# Nanobody mutations against a DUF305 domain-containing protein

The target is a DUF305 domain-containing protein from Terrabacter sp. Soil810.

Target sequence: MSMFDGLSLMSMEEMTQLVTATGASFDRMWMQMMIKHHERAVAVARTELSQGSNGEAKQLAQAIIDARTKEIATMRALLKSALK

Starting nanobody (both chains are numbered sequentially): EVQLAESGGGLVEPGGSLRLSCAASGRLSDYLWVGWGRQAPGKQRELVATIDPGGAINYVDSVKGRFTISRDNAKNTVYLQMNSLKPEDTAVYYCNALRPVSAGGARTSWGQGTQVTVSS

Every structure and outcome here is a computed prediction, and no affinity has been measured.

## The CDR loops and the target's hydrophobic face

Candidate 1 is p.Trp33Tyr/p.Ala106Val/p.Thr108Tyr. Binder Trp33 (CDR1) rests on target Met15; in CDR3, Ala106 meets target Phe26 and Trp30, and Thr108 meets Val19 and Phe26. Is it expected to keep, gain or lose binding relative to its parent, the best design so far?

Result: A large predicted loss. No reliable binding mode emerges. The enlarged CDR3 residues may crowd target Phe26, but no mutation is isolated.

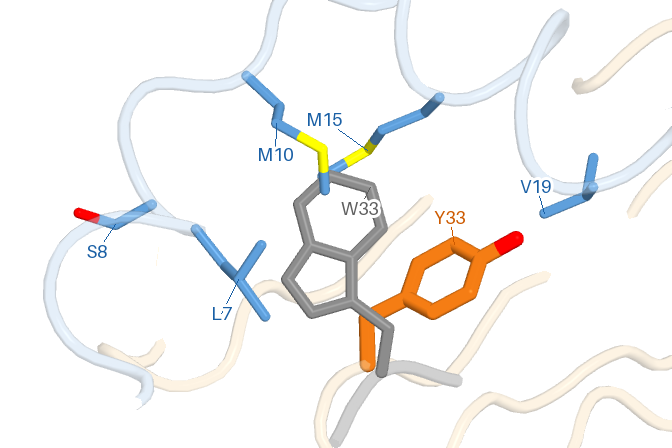
Binder p.Trp33Tyr near target Leu7, Met15 and Val19, with the old side chain gray, the new one orange and target residues blue. Throughout, dashed lines are the polar contacts of just the one model drawn; the discussion ignores those that don't recur across predictions.

Candidate 2, p.Ala106Leu/p.Thr108Tyr, enlarges the same CDR3 residues beside target Phe26 while keeping binder Trp33. Should we expect binding to stay intact or change?

Result: Predicted binding changes greatly for the worse, and the pose is again uncertain. The CDR3 pair is enough to do harm, plausibly through bulk.

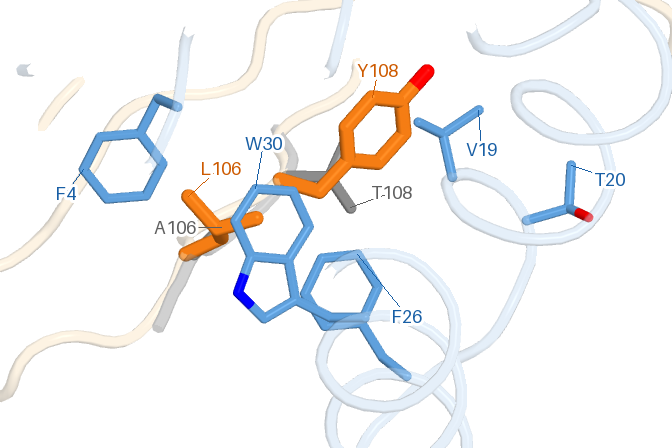
p.Ala106Leu/p.Thr108Tyr laid onto the parent's pose, with target Val19, Phe26 and Trp30.

Candidate 3 is p.Thr50Lys/p.Asn96Asp. Binder Thr50 (CDR2) contacts target Met12, and Asn96 (CDR3) contacts target Val19. Is it predicted to bind more strongly or more weakly than the parent?

Result: Much more weakly, in the model, with no dependable pose. Both mutations bring charge to nonpolar partners, which probably cannot compensate for the water a buried charge sheds.

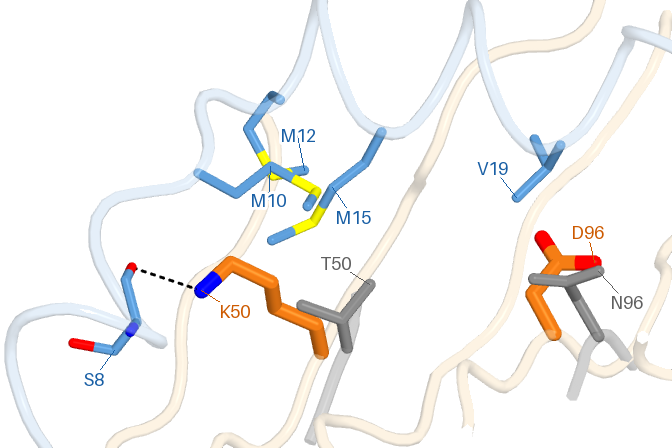
p.Thr50Lys/p.Asn96Asp near target Met12, Met15 and Val19.

Candidate 4 is p.Asp52Gly/p.Asn58Val/p.Thr108Ile. In CDR2, Asp52 grazes target Ser8 and Asn58 lies against Met12; binder Thr108 meets target Val19 and Phe26. Is it expected to keep, gain or lose binding?

Result: It is predicted to lose binding. All three mutations remove polar groups, but without a trustworthy pose the cause stays open.

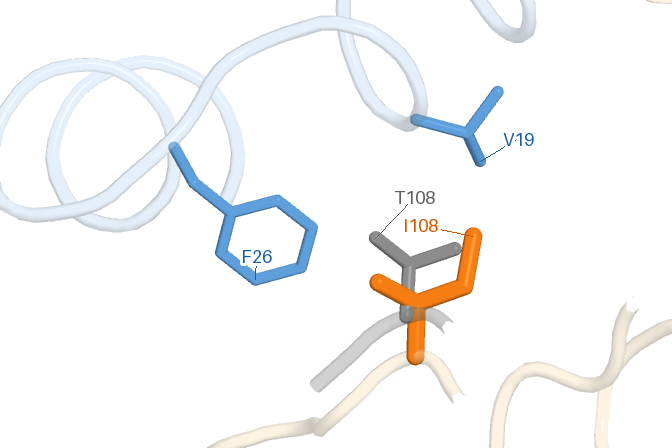
p.Thr108Ile beside target Val19 and Phe26.

## CDR3 beside target Trp30, and the CDR2 flank

Candidate 5, p.Ala106Arg, replaces only the methyl group facing target Phe26 and Trp30. Should we expect binding to stay intact or change?

Result: Predicted binding worsens sharply, and the binder cannot be placed with confidence. This position alone can spoil the interface, probably because a long, charged side chain does not fit against those rings.

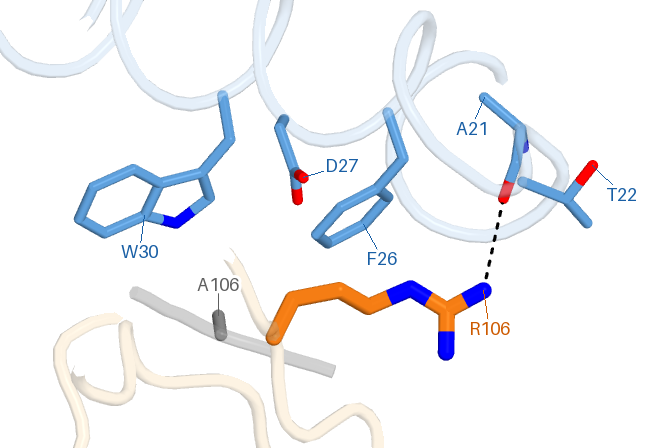
p.Ala106Arg near target Phe26, Asp27 and Trp30.

Candidate 6 is p.Asp52Ser/p.Tyr59Pro. These CDR2 residues only brush target Ser8 and Met12, respectively. Is it predicted to be a stronger or a weaker binder?

Result: A weaker one, with no settled pose predicted. Such faint contacts explain little. Proline may distort the binder's strand, or Asp52 may matter more than it appears to.

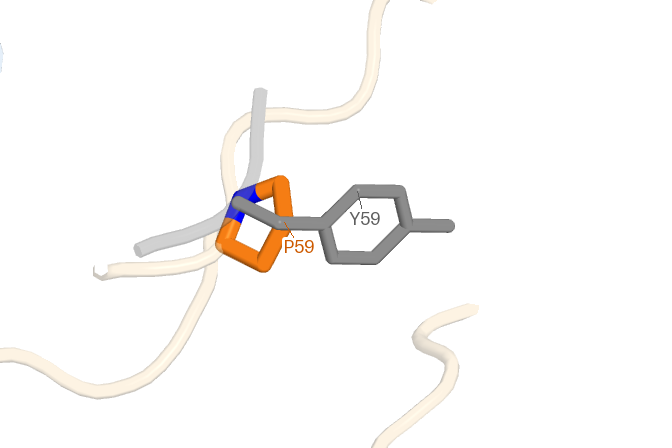
p.Tyr59Pro, with no target residue close enough to be drawn.

Candidate 7, p.Ala106Pro, puts a compact ring where alanine meets target Phe26 and Trp30. Is it expected to keep, gain or lose binding?

Result: Predicted binding falls, though less than with arginine, and the pose is unresolved. Proline adds bulk and restricts the backbone, and either could be unwelcome here.

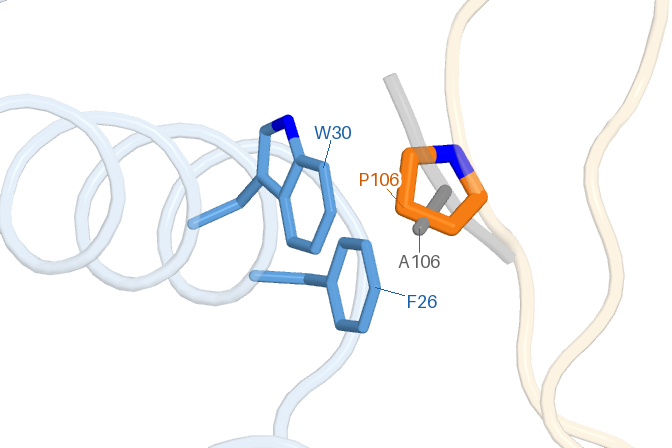
p.Ala106Pro beside target Phe26 and Trp30.

Candidate 8, p.Gly105Arg, alters a CDR3 glycine that skims target Phe4 and Trp30. Should we expect binding to stay intact or change?

Result: Predicted binding changes for the better, and this becomes the parent. Arg105 itself only grazes target Trp30. Binder Trp33, Pro100 and Ala103 pick up target Phe4, Trp30 and Glu71, respectively, while binder Leu32 loses its packing. The benefit may be indirect, through a reshaped loop.

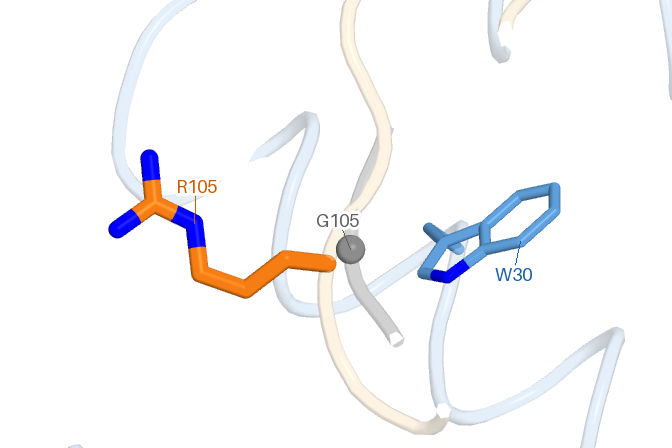
p.Gly105Arg beside target Trp30.

## The CDR3 tip and its supporting residues

Candidate 9 is p.Tyr59Ile/p.Leu98Phe/p.Ala103Phe. Binder Tyr59 brushes target Met12; in CDR3, Leu98 contacts target Phe26 and Ala103 contacts Glu71. Is it predicted to be a stronger or a weaker binder?

Result: Neither; predicted binding is equivalent, so the parent stays. Binder Phe98 spreads over target Leu18, Val19, Phe26 and Trp30, and Phe103 extends to Thr74 and Met75. Ile59 remains peripheral. Losses elsewhere, including binder Thr50 against target Met12, may offset the added packing.

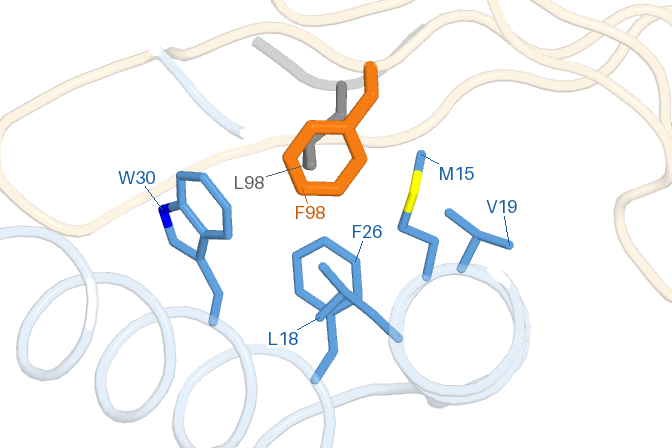
p.Leu98Phe among target Leu18, Val19, Phe26 and Trp30.

Candidate 10 is p.Gly104Met/p.Thr108Val. Binder Gly104 (CDR3) lightly touches target Trp30, Met31 and Met75, while Thr108 sits against Phe26. Is it expected to keep, gain or lose binding?

Result: It is predicted to keep it and is not adopted. Binder Met104 nestles against target Met31, Thr74 and Met75, and Val108 adds Val19. However, binder Asn96 leaves target Val19 and Ala103 leaves Glu71, perhaps cancelling the gain.

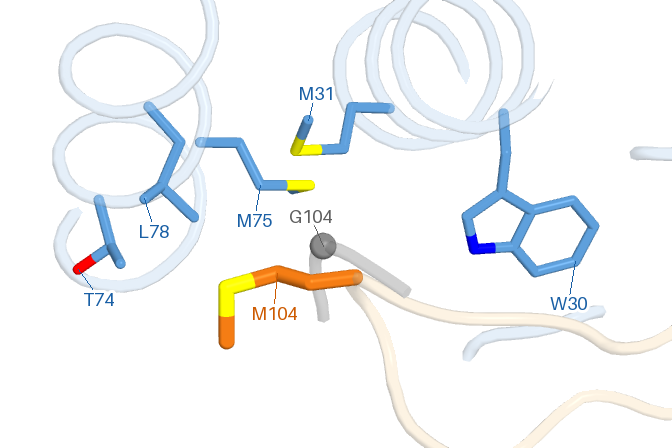
p.Gly104Met near target Met31, Thr74 and Met75.

Candidate 11 is p.Pro53Asn/p.Asn96Ser. Binder Pro53 (CDR2) skims target Phe4, and Asn96 rests on Val19. Should we expect binding to stay intact or change?

Result: Predicted binding changes for the worse. Binder Asn53 stays marginal, Ser96 has no lasting contact, and framework Val60 loses target Met12. Serine may be too short to reach target Val19, though losing proline's rigidity could also matter.

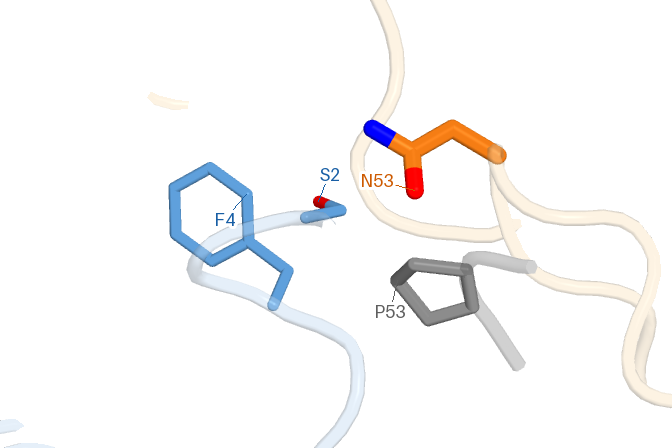
p.Pro53Asn near target Ser2 and Phe4.

Candidate 12, p.Ala103Pro, stiffens CDR3 where it contacts target Glu71. Is it predicted to be a stronger or a weaker binder?

Result: Neither; it is modelled as equivalent and set aside. Proline keeps target Glu71 and adds a backbone hydrogen bond to Trp30, while binder Trp33 loses target Leu7. This part of the loop apparently accepts a rigid backbone.

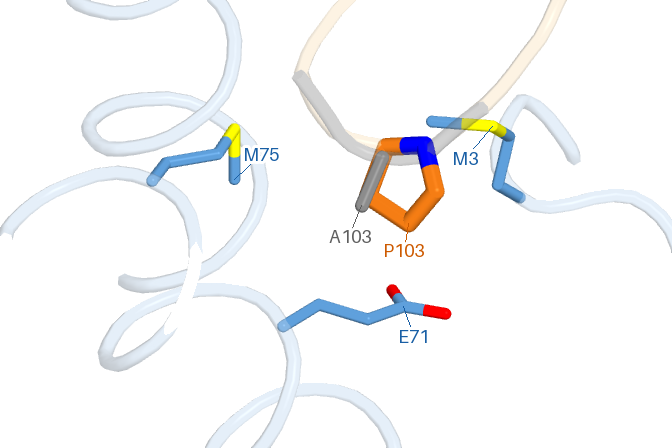
p.Ala103Pro near target Glu71 and Met75.

Candidate 13 is p.Trp33Ile/p.Asn96Tyr/p.Ala103Arg. Binder Trp33 covers target Phe4, Leu7 and Met15, Asn96 meets Val19, and Ala103 meets Glu71. Is it expected to keep, gain or lose binding?

Result: It is predicted to lose binding. Binder Ile33 gives up target Phe4, Tyr96 still meets Val19, and Arg103 only brushes Thr74 and Leu78, forming no salt bridge with Glu71. Binder Pro100 also loses its packing. Reduced nonpolar coverage is a plausible cause.

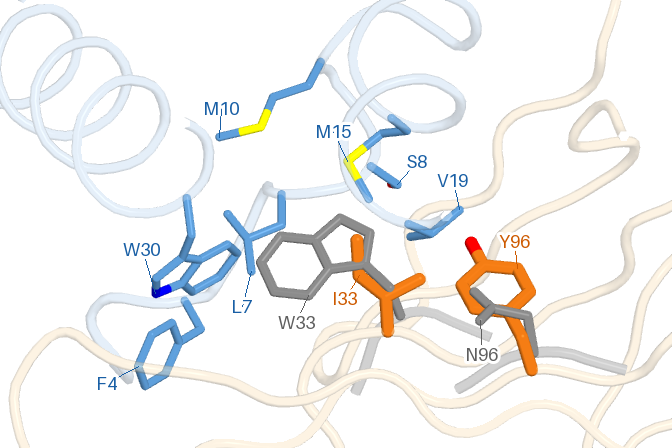
p.Trp33Ile/p.Asn96Tyr near target Phe4, Leu7, Met15 and Val19.

Candidate 14 is p.Gly104Tyr/p.Thr108Asn. Binder Gly104 skims target Trp30, Met31 and Met75, and Thr108 contacts Phe26. Should we expect binding to stay intact or change?

Result: Predicted binding improves, and both mutations join Arg105 in the new parent. Binder Tyr104 lies against target Thr74 and Met75. Asn108 contacts target Val19 and Phe26 and hydrogen-bonds to the Val19 backbone. That bond, absent with Val108, may help, but neither mutation is tested alone.

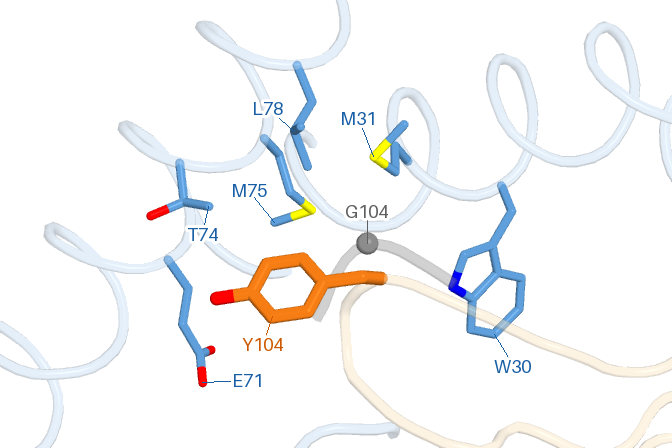
p.Gly104Tyr near target Glu71, Thr74 and Met75.

## Around target Phe26 and Trp30

Candidate 15 is p.Ser102Met/p.Ala106Asn. Binder Ser102 (CDR3) grazes target Met3 and Trp30, while Ala106 presses against Phe26 and Trp30. Is it predicted to be a stronger or a weaker binder?

Result: A far weaker one, with no credible pose predicted. This fits the earlier signs of limited room at binder position 106, although Met102 may contribute.

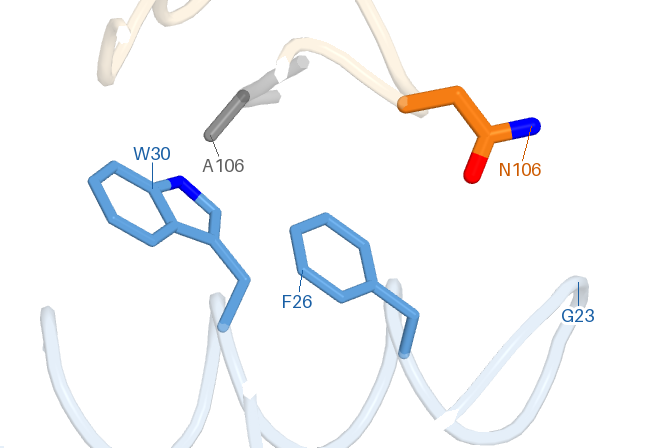
p.Ala106Asn laid onto the parent's pose, with target Gly23, Phe26 and Trp30.

Candidate 16 is p.Asn58Ala/p.Leu98Gly/p.Tyr104Ala. Binder Asn58 contacts target Met12, Leu98 contacts Phe26 and Trp30, and Tyr104 contacts Thr74 and Met75. Is it expected to keep, gain or lose binding?

Result: It is predicted to keep it, and the parent stands. Binder Gly98 loses touch, but Ala58 retains target Met12 and Ala104 meets Met31 and Met75. Binder Trp33 gains target Val19 and Phe26, and Arg105 forms a salt bridge with Asp27, possibly compensating for the trimmed side chains.

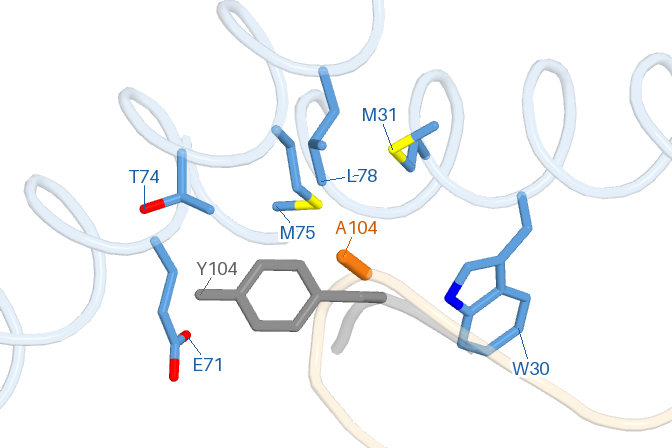
p.Tyr104Ala near target Met31, Thr74 and Met75.

Candidate 17 is p.Leu32Val/p.Ala103Pro/p.Ala106Gly. Binder Leu32 (CDR1) has no persistent contact, the Ala103 backbone hydrogen-bonds to target Trp30, and Ala106 meets Phe26 and Trp30. Should we expect binding to stay intact or change?

Result: Predicted binding changes for the better, and all three carry forward. Binder Val32 stays clear of the target, Pro103 meets target Glu71, and Gly106 merely skims the rings. Binder Trp33 gains target His37, while Asp52 and Asn58 hydrogen-bond to target Ser8. Removing the methyl may let the binder settle differently, but the credit cannot be divided.

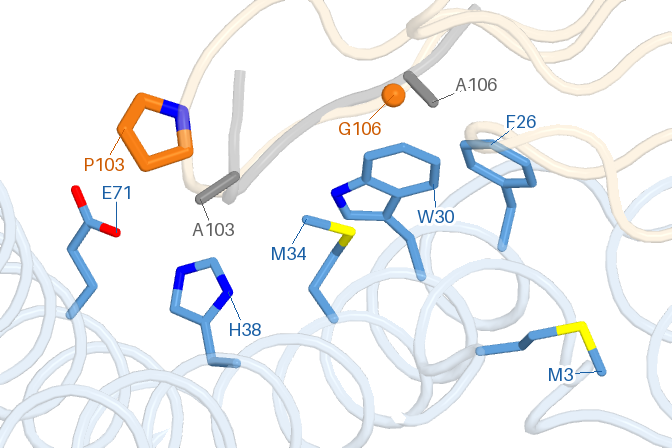
p.Ala103Pro/p.Ala106Gly near target Phe26, Trp30 and Glu71.

Candidate 18, p.Trp33Phe, shrinks the binder ring that spans target Met15, Trp30, Met33 and His37. Is it predicted to be a stronger or a weaker binder?

Result: A weaker one, in the model. Phenylalanine reaches only target Met15 and Val19, and the bond from binder Asn58 to target Ser8 disappears. Tryptophan's larger ring system seems needed to bridge this surface.

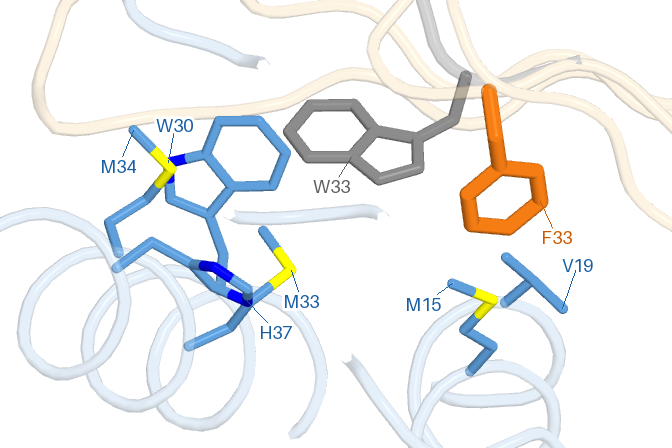
p.Trp33Phe near target Met15, Val19, Trp30, Met33 and His37.

Candidate 19 is p.Gly106Ala/p.Asn108Ser. Binder Gly106 skims target Phe26 and Trp30; Asn108 contacts Val19 and Phe26 and bonds to the Val19 backbone. Is it expected to keep, gain or lose binding?

Result: It is predicted to lose binding, so the parent stays. Binder Ala106 regains packing against both rings, but Ser108 keeps only target Phe26. Binder Trp33 loses target Met33 and His37, and Asn58 loses its Ser8 bond. The restored methyl, the missing backbone bond or both may be responsible.

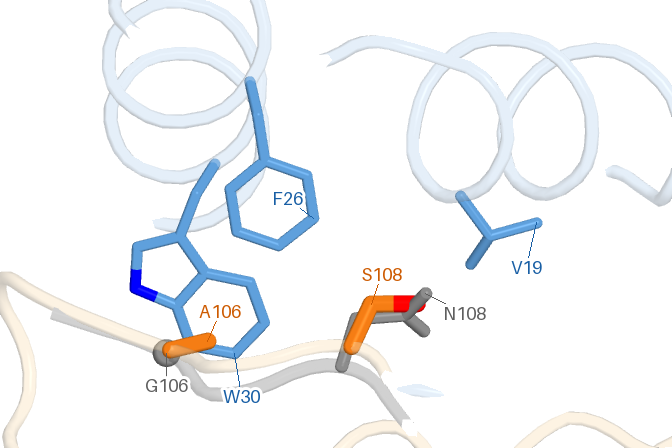
p.Gly106Ala/p.Asn108Ser beside target Val19, Phe26 and Trp30.

## What this target wants

The best design is candidate 17, carrying p.Leu32Val/p.Ala103Pro/p.Gly104Tyr/p.Gly105Arg/p.Ala106Gly/p.Thr108Asn. It is predicted to bind far better than the starting nanobody, though its modelled interface is only moderately confident.

Final sequence: EVQLAESGGGLVEPGGSLRLSCAASGRLSDYVWVGWGRQAPGKQRELVATIDPGGAINYVDSVKGRFTISRDNAKNTVYLQMNSLKPEDTAVYYCNALRPVSPYRGRNSWGQGTQVTVSS

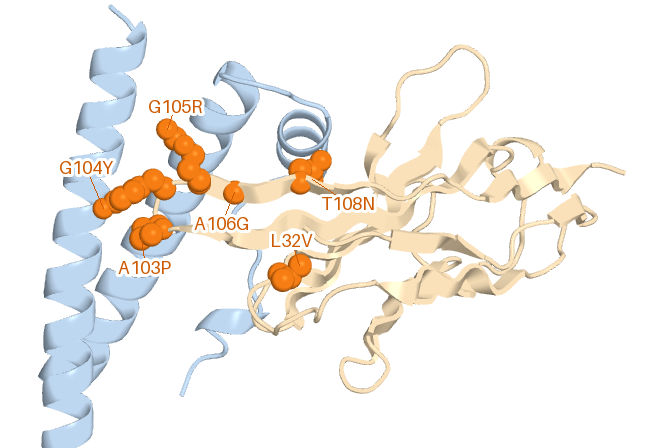
The final complex, with the target pale blue, the binder pale orange and side chains that differ from the start as orange spheres.

The predictions favor nonpolar coverage of target Met12, Met15, Val19, Phe26 and Trp30, supported by hydrogen bonds. They prefer tryptophan at binder position 33, a tiny residue at 106 (glycine in the best design) and arginine over glycine at 105. The best design bonds to the target Val19 backbone through Asn108 and to target Ser8 through Asp52 and Asn58. Framework Leu47 and Trp110 also contact target Val19, though neither is varied.

Binder positions 98, 103 and 104 appear more permissive, and extra packing there does not guarantee a predicted gain. The predictions disfavor anything larger than alanine at 106 and a smaller side chain at 33. On the weaker evidence of combined mutations, they also disfavor charges at 50 and 96, tyrosine at 108 and proline at 59.